How does a binder grip a surface where greasy side chains lie among negatively charged ones? Leucines are readily covered by other nonpolar groups, but burying a glutamate or aspartate costs it water, so it generally needs a polar partner in return. That is the problem posed by this glutaredoxin from Desulfobotulus, and the binder here is a nanobody.

Target sequence: MKGTDQNKSDQNKSDTVTLYSLSTCSHCKSTKQLLNECSVAYSFTDVDMLDQEERALILKELRELNPRCSFPTIVINDRVIVGFRENEIREALGL

Starting nanobody: QVQLQESGGGLEQAGDSLRLSCAASGLPIKLFGMGWFRQAPGKEREFVAYINKDGDRPYYTNSVKGRFTISRDNAKNTVYLQMNSLKPEDTAVYYCARAALPPRVGDEESYKYWGQGTQVTVSS

Predicted complex (target, then binder):
């Protein structure tokens, strides 16, 4: 089965989808649901479940990506998407 | 104060094995990806291996695949590089590094903290 770029898997690139979320945030839950339904491998951090010192560290560095430190913040390779922007997320994933 | 301290380097013969450790202090590594880089004499520093925060997605440069294994023990705040079937071409200073929050695995500029390095020398 050929004729698509499926065989152009990122052998030398990270397959990275990283989600920064709050465990009870509805938009964060929607984002996880979308990724799960599309069978997207991703890593996530529920920032509200971290202890105080860990949370402070994550928020300091998250501010460099998203100055508002709002959730969800989704990083797909080099692209930062703030909020549950479904069409934008699907586009970044090639869906 | 964030510090990464590599250890376990030394002089080995080709075909031997060596295990490097990288102990972190001043930050919990469980939140971040971690990487190993190396710099041979007269060469630029190059990517060797990366492990994501969860420890389940390792990545390797092609020249070490099948010989090197990266792992992590988040409870000990430590990352390891098991180096088997060593070759003289593996001779280098090996550096441990902590990736930024969006990890760009092989991109040296995507790493925020670096160790001082540990020398590995492999003779034929």
């Amino acid at each position: 089965m050929k004729g698509t770029d499926q065989n152009k898997s990122d052998q030398n690139k990270s397959d990275t989808v990283t989600l920064y979320s709050l465990s009870t945030c509805s938009h964060c839950k929607s984002t996880k649901q979308l990724l799960n339904e599309c069978s997207v491998a991703y890593s996530f951090t529920d920032v509200d479940m971290l202890d105080q010192e860990e949370r402070a560290l994550i928020l300091k560095e998250l501010r460099e990506l998203n100055p508002r430190c709002s959730f969800p913040t989704i990083v797909i390779n080099d692209r930062v998407i703030v909020g549950f922007r479904e069409n934008e997320i699907r586009e970044a994933l090639g869906l | 104060q964030v510090q990464l301290q590599e250890s376990g380097g030394g002089l080995e013969q080709a075909g031997d094995s060596l295990r490097l450790s990288c102990a972190a202090s001043g930050l919990p590594i469980k939140l971040f990806g971690m990487g190993w880089f190396r710099q041979a004499p007269g060469k630029e520093r190059e990517f060797v291996a990366y492990i994501n925060k969860d420890g389940d997605r390792p990545y390797y440069t092609n020249s070490v695949k099948g010989r090197f294994t990266i792992s992590r023990d988040n409870a000990k705040n430590t990352v390891y590089l098991q180096m088997n079937s060593l070759k003289p071409e593996d001779t280098a200073v090996y550096y441990c590094a902590r990736a930024a929050l969006p990890p760009r695995v092989g991109d040296e500029e995507s790493y925020k903290y670096w160790g001082q390095g540990t020398q590995v020398t492999v003779s034929s």

Residues are numbered sequentially along each chain, without an antibody numbering scheme. All structures and binding outcomes here are computational estimates, and none has been measured. Each mutant is compared with the parent, the best design up to that point, and every change is in the binder.

Problem: Which direction does predicted affinity move with L31R and F32M, both in CDR1?

Solution: Sharply downward. In the parent, L31 packs against target L50, E54 and I58, and F32 against target L57, I58 and E61. The mutant cannot be placed on the target with confidence. A charge on this largely greasy patch is a plausible cause, but the loss of the aromatic ring may also matter.

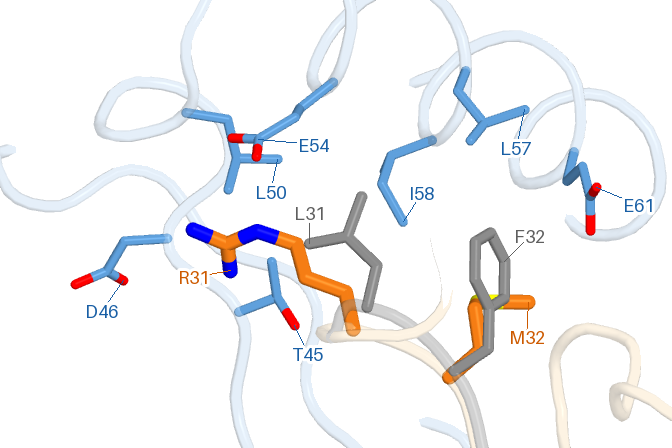
L31R and F32M, overlaid on the parent's pose near target L50, E54, L57, I58 and E61, with old side chains gray, new ones orange and target residues blue. The close-ups each come from a single predicted structure, whose polar contacts are dashed; a bond that most other predictions lack is treated as absent in the text.

Problem: Suppose someone swaps in L101K, in CDR3. Is that a predicted upgrade for binding?

Solution: No, a large downgrade. L101 rests against target Y20 and E61, and with lysine no reliable pose emerges. Despite the nearby glutamate, this spot seems to call for a nonpolar side chain.

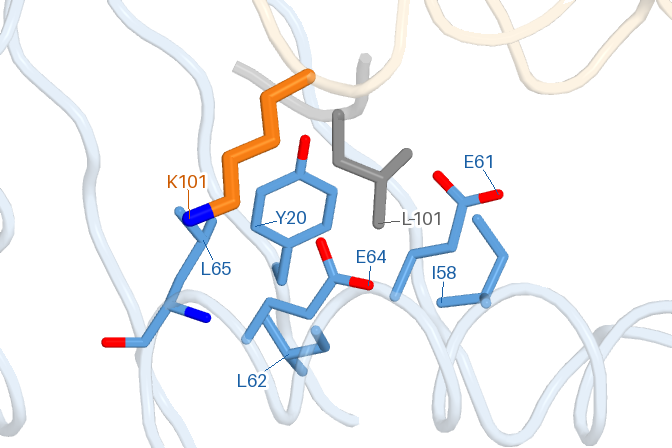
L101K, overlaid on the parent's pose near target Y20, E61, L62 and L65.

Problem: True or false: D54K, in CDR2, boosts the binder's predicted affinity.

Solution: False; it goes down. Binder D54 only grazes target S43, and lysine finds no lasting partner. The pose shifts, with binder Y59 reaching target N12 and binder L31 leaving target L50. The cost may therefore be indirect.

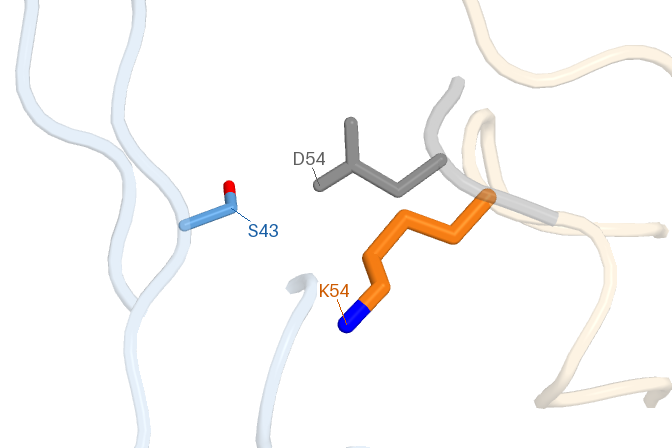
D54K beside target S43.

Problem: Which way does computed affinity move with P102A and R104T, both in CDR3?

Solution: Upward, and this mutant becomes the parent. A102 keeps proline's contacts with target L65 and V75 and adds D78, while T104 replaces arginine's salt bridge to target D78 with a hydrogen bond. In the shifted pose, binder D54 settles against target S43 and binder Y59 hydrogen-bonds to target T16, though binder P28 leaves target L57. This comparison alone cannot say which change helps.

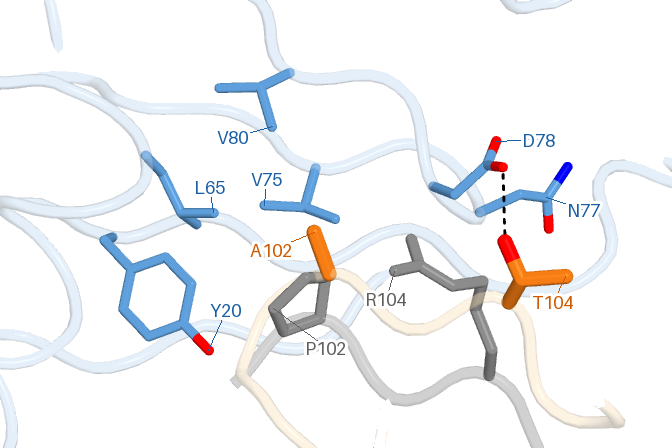
P102A and R104T near target L65, V75 and D78.

Problem: Suppose P28L goes into CDR1 along with A102P. Is modelled binding upgraded?

Solution: No, it is heavily downgraded. L28 lies against target E54 just as proline does. P102 keeps target L65 and V75 but gives up D78, and binder D54 and R57 lose their holds on target S43 and the D15 backbone. Moving proline between loops may reshape either one.

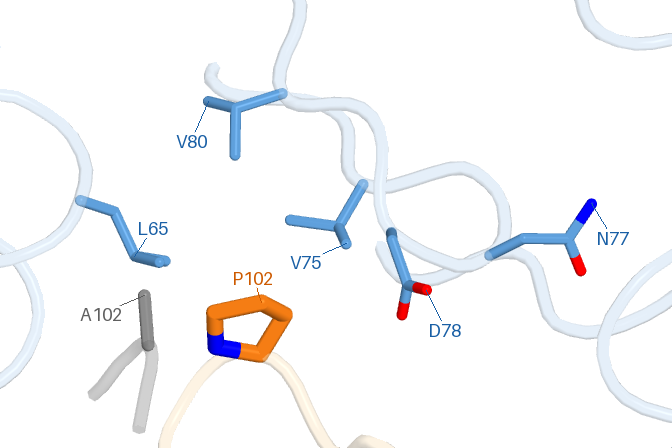
A102P near target L65, V75 and D78.

Problem: True or false: A102D with K112S, both in CDR3, raises predicted affinity.

Solution: False; it falls. Serine forfeits K112's salt bridges to target E61 and E64. D102 touches only target L65, and binder T104 loses its hydrogen bond to target D78. Both changes make the binder more negative opposite an acidic surface, which probably hurts.

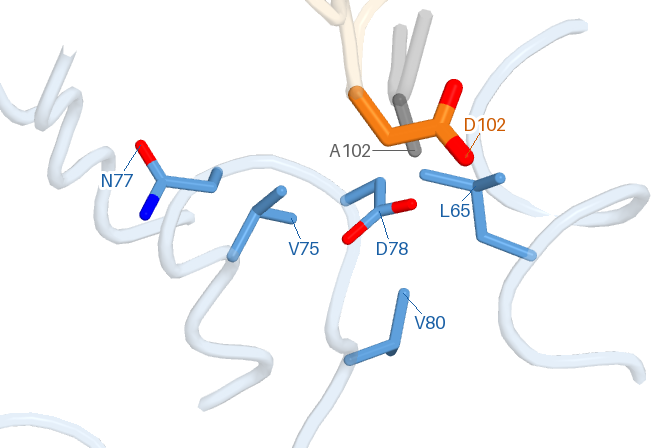
A102D near target L65, V75 and D78.

Problem: Where does predicted affinity go with K30R in CDR1 and L101R in CDR3?

Solution: Far downward. In the parent, K30 pairs with target E54 and L101 nestles among target Y20, E61, L62 and L65. The mutant docks differently, with R30 engaging target Y20 and E61 and R101 lying on target L57. As with lysine, a charge at 101 seems unsuited to the original niche, although K30R may contribute.

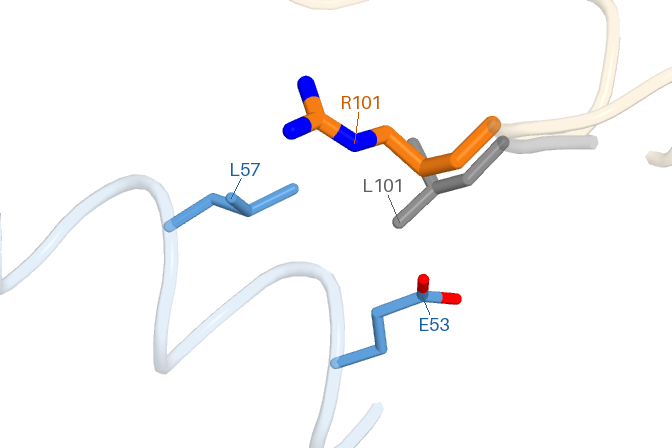
L101R near target E53 and L57, with the parent overlaid on the new pose.

Problem: Suppose someone tries D54P. Would the predictions call it an upgrade?

Solution: No, a downgrade. Proline only brushes target S43, where aspartate packs. Binder K53 loses its hydrogen bond to the target F44 backbone, and binder L31 and F32 lose target L50 and E61. Since lysine also does poorly here, aspartate may help hold CDR2 in a useful shape.

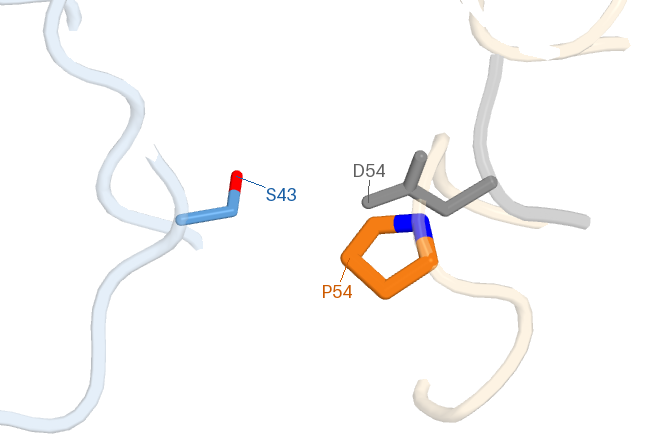
D54P beside target S43.

Problem: True or false: T104R increases computed affinity.

Solution: True, it goes up, and this is the new parent. Arginine replaces threonine's hydrogen bond to target D78 with packing and a salt bridge. The pose shifts, bringing binder R57 onto target A41 and giving up contacts with target S43, D15 and T16. The design now differs from the start only by P102A, so alanine earns the credit for the earlier gain.

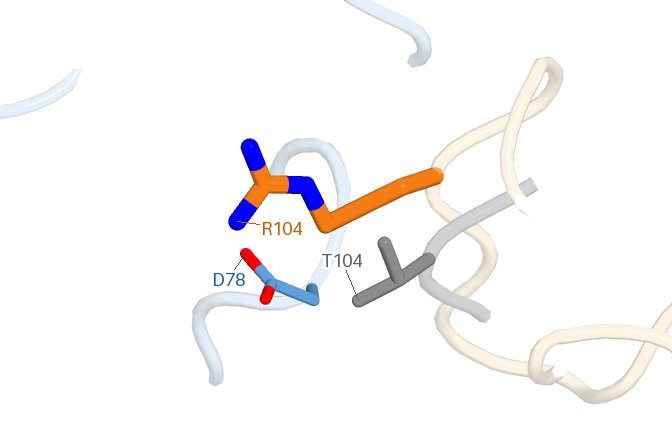
T104R beside target D78.

Problem: Which direction does modelled affinity take with L31N and D54S?

Solution: Steeply downward. N31 hydrogen-bonds to target T45 and E54 in place of leucine's packing on target L50, E54 and I58. S54, like aspartate, scarcely reaches target S43. The pose shifts and binder F32 loses target E61. The new hydrogen bonds probably fail to repay the lost nonpolar contact, though D54S may share the blame.

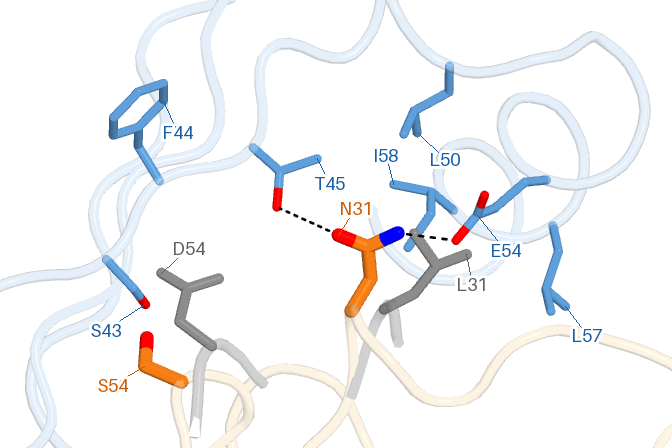
L31N and D54S near target S43, T45, L50, E54 and I58.

Problem: Suppose K53S is made in CDR2. Is it an expected upgrade for binding?

Solution: No, a downgrade. K53 hydrogen-bonds to the backbone of target F44, on a strand, whereas serine makes no stable contact. Binder R57 gains a bond to the target D15 backbone, but binder Y59 slips off target T16. Lysine's reach is probably what counts.

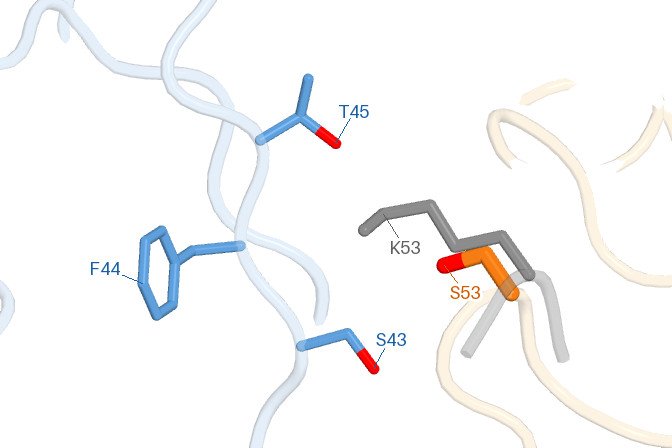
K53S near target S43, F44 and T45.

Problem: True or false: R98H and L101F, both in CDR3, together lift predicted affinity.

Solution: False; it plunges. Histidine, shorter and mostly neutral, loses R98's salt bridge to target E61. F101 sits on target L65 and V75 instead of leucine's Y20, E61 and L62. As the pose shifts, binder A102 and R104 both lose packing on target D78. The missing charge, the bulkier ring or both could be responsible.

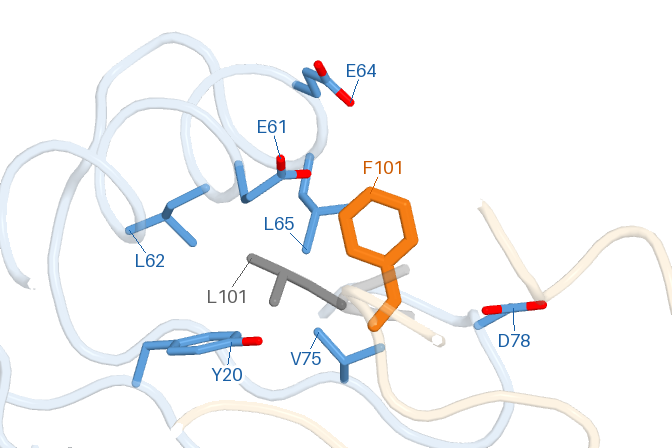
L101F near target Y20, E61, L62, L65 and V75.

Problem: Which way does predicted affinity move with K30Y in CDR1 and V105I in CDR3?

Solution: Nowhere much, so the parent stays. Y30 trades lysine's salt bridge with target E54 for a hydrogen bond and packing on the same residue, apparently a fair exchange. Position 105 remains at the fringe of target T16 with either side chain.

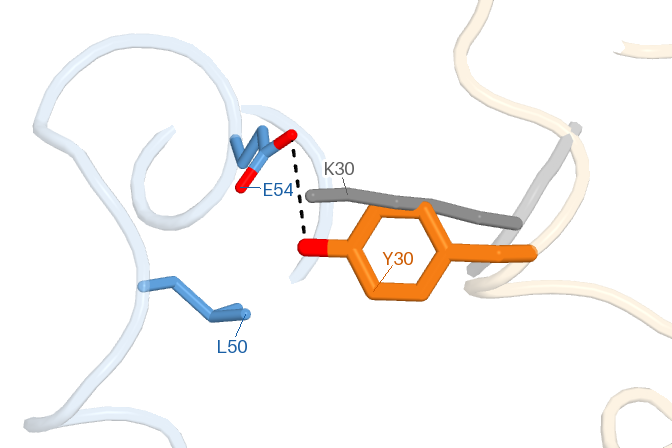
K30Y near target L50 and E54.

Problem: Suppose someone introduces P28W. Does computed binding get an upgrade?

Solution: No, a downgrade. P28 lightly touches target E54 and L57, and tryptophan, for all its size, only skims E54. Binder Y59 also loses target T16. These small differences explain little; perhaps proline steadies CDR1.

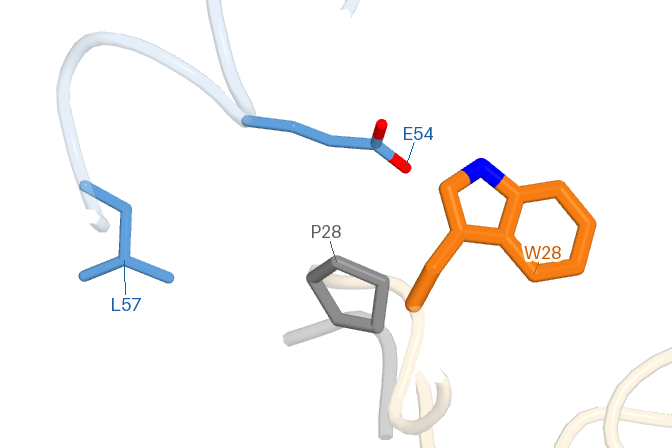
P28W near target E54 and L57.

Problem: True or false: F32Y with A102N boosts predicted affinity.

Solution: True, it rises, and both changes carry forward. N102 keeps alanine's packing on target L65 and D78 and adds a hydrogen bond to the D78 backbone. Y32 touches target L57, I58 and E61 more lightly than phenylalanine, while binder L31 gains target L57 and the binder L101 backbone bonds to target E61. Asparagine's neutral amide is an appealing explanation, but neither change is tested alone.

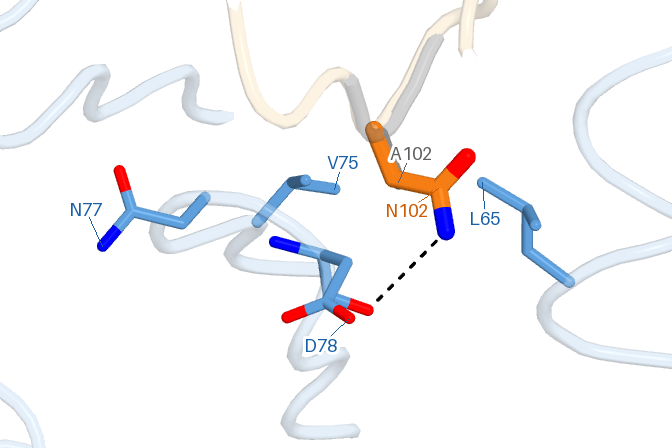
A102N near target L65, V75 and D78.

Problem: In which direction does N102I send modelled affinity?

Solution: A long way down. Isoleucine adds target V75 and V80 to asparagine's contacts with L65 and D78, but it cannot make the hydrogen bond to the D78 backbone. Binder Y59 also leaves target T16. Touching more residues is no guarantee of a better fit: a bulky, branched side chain may crowd this partly polar spot.

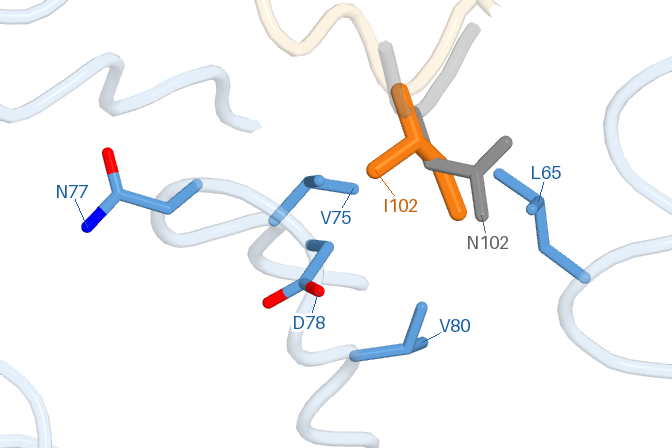
N102I near target L65, V75, D78 and V80.

Problem: Suppose P28E and R104N go in together. Is that a predicted upgrade?

Solution: No, a severe downgrade. In the parent, P28 rests on target L57 and R104 pairs with target D78; the mutant has no trustworthy pose. It removes a positive partner and adds an acid near target E54, and either could plausibly hurt.

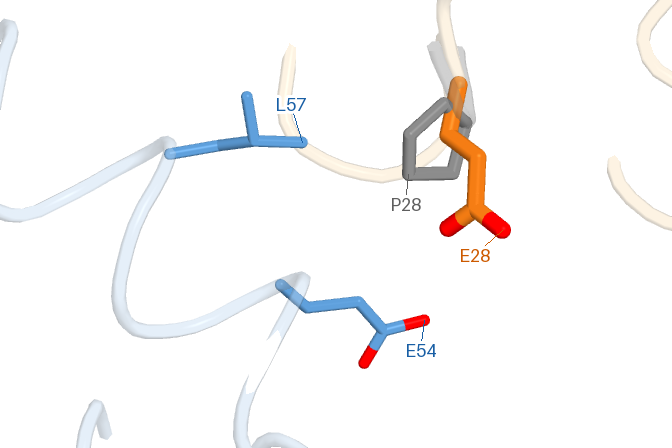
P28E, overlaid on the parent's pose near target E54 and L57.

Problem: True or false: P28S with R104G improves computed affinity.

Solution: False; it drops steeply. S28 hydrogen-bonds to target E54 instead of packing on L57, and glycine loses the salt bridge and nearly all contact with target D78. The pose shifts, and binder L31, R57 and Y59 lose target L57, A41 and S14, respectively. Both changes may also loosen their loops.

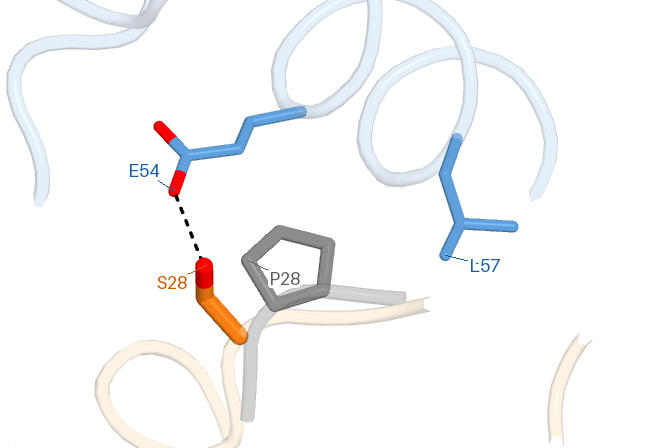
P28S near target E54 and L57.

Problem: Where does predicted affinity head with Y32F and K53N?

Solution: Downward. F32 packs more closely than tyrosine on target L57 and I58, but binder L101 loses its backbone bond to target E61, and binder K112 its packing there. N53 bonds to target S43 instead of the F44 backbone. This fits the result with serine at 53, though Y32F may contribute.

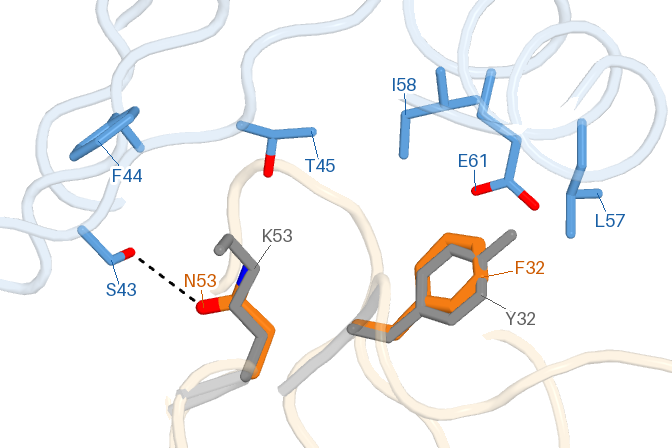
K53N and Y32F near target S43, F44, L57, I58 and E61.

The best design overall differs from the start by F32Y and P102N. It is predicted to bind far better, with a confidently modelled interface.

Final nanobody: QVQLQESGGGLEQAGDSLRLSCAASGLPIKLYGMGWFRQAPGKEREFVAYINKDGDRPYYTNSVKGRFTISRDNAKNTVYLQMNSLKPEDTAVYYCARAALNPRVGDEESYKYWGQGTQVTVSS

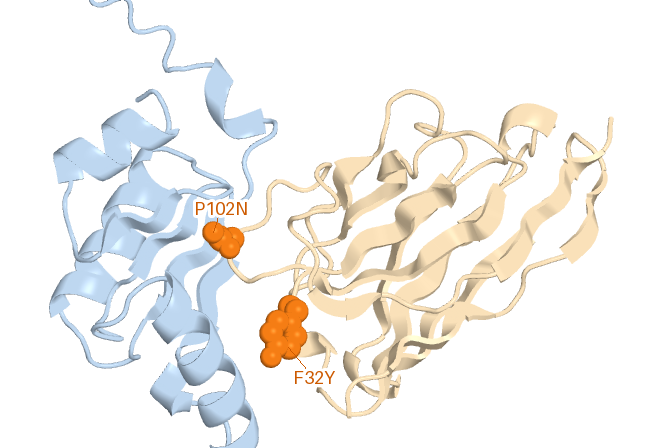
The final complex, with the target pale blue, the binder pale orange and side chains that differ from the start as orange spheres.

What does this target want? The predictions favor nonpolar anchors surrounded by positive partners for its acids. Binder L31 covers target L50, L57 and I58, and binder L101 fits against target Y20, E61 and L62. Binder R98 and K112 pair with target E61, K112 also with E64, and R104 with D78. At binder position 30, lysine or tyrosine appears able to serve target E54.

At binder position 102, the predictions favor a compact, neutral side chain: alanine over proline, and asparagine, which bonds to the target D78 backbone, over isoleucine. The best design pairs it with tyrosine at 32. Binder K53 supplies the reach to the target F44 backbone, and Y59 covers target S14 to T16. Binder P28 and D54 are worth keeping despite their modest contacts.

The predictions argue against charge at binder position 101, bulk at 102 and shorter side chains at 53. Less certainly, since these changes come in pairs, they also discourage polar residues at 31, an acid at 102 and removing the positive charge at 98 or 112.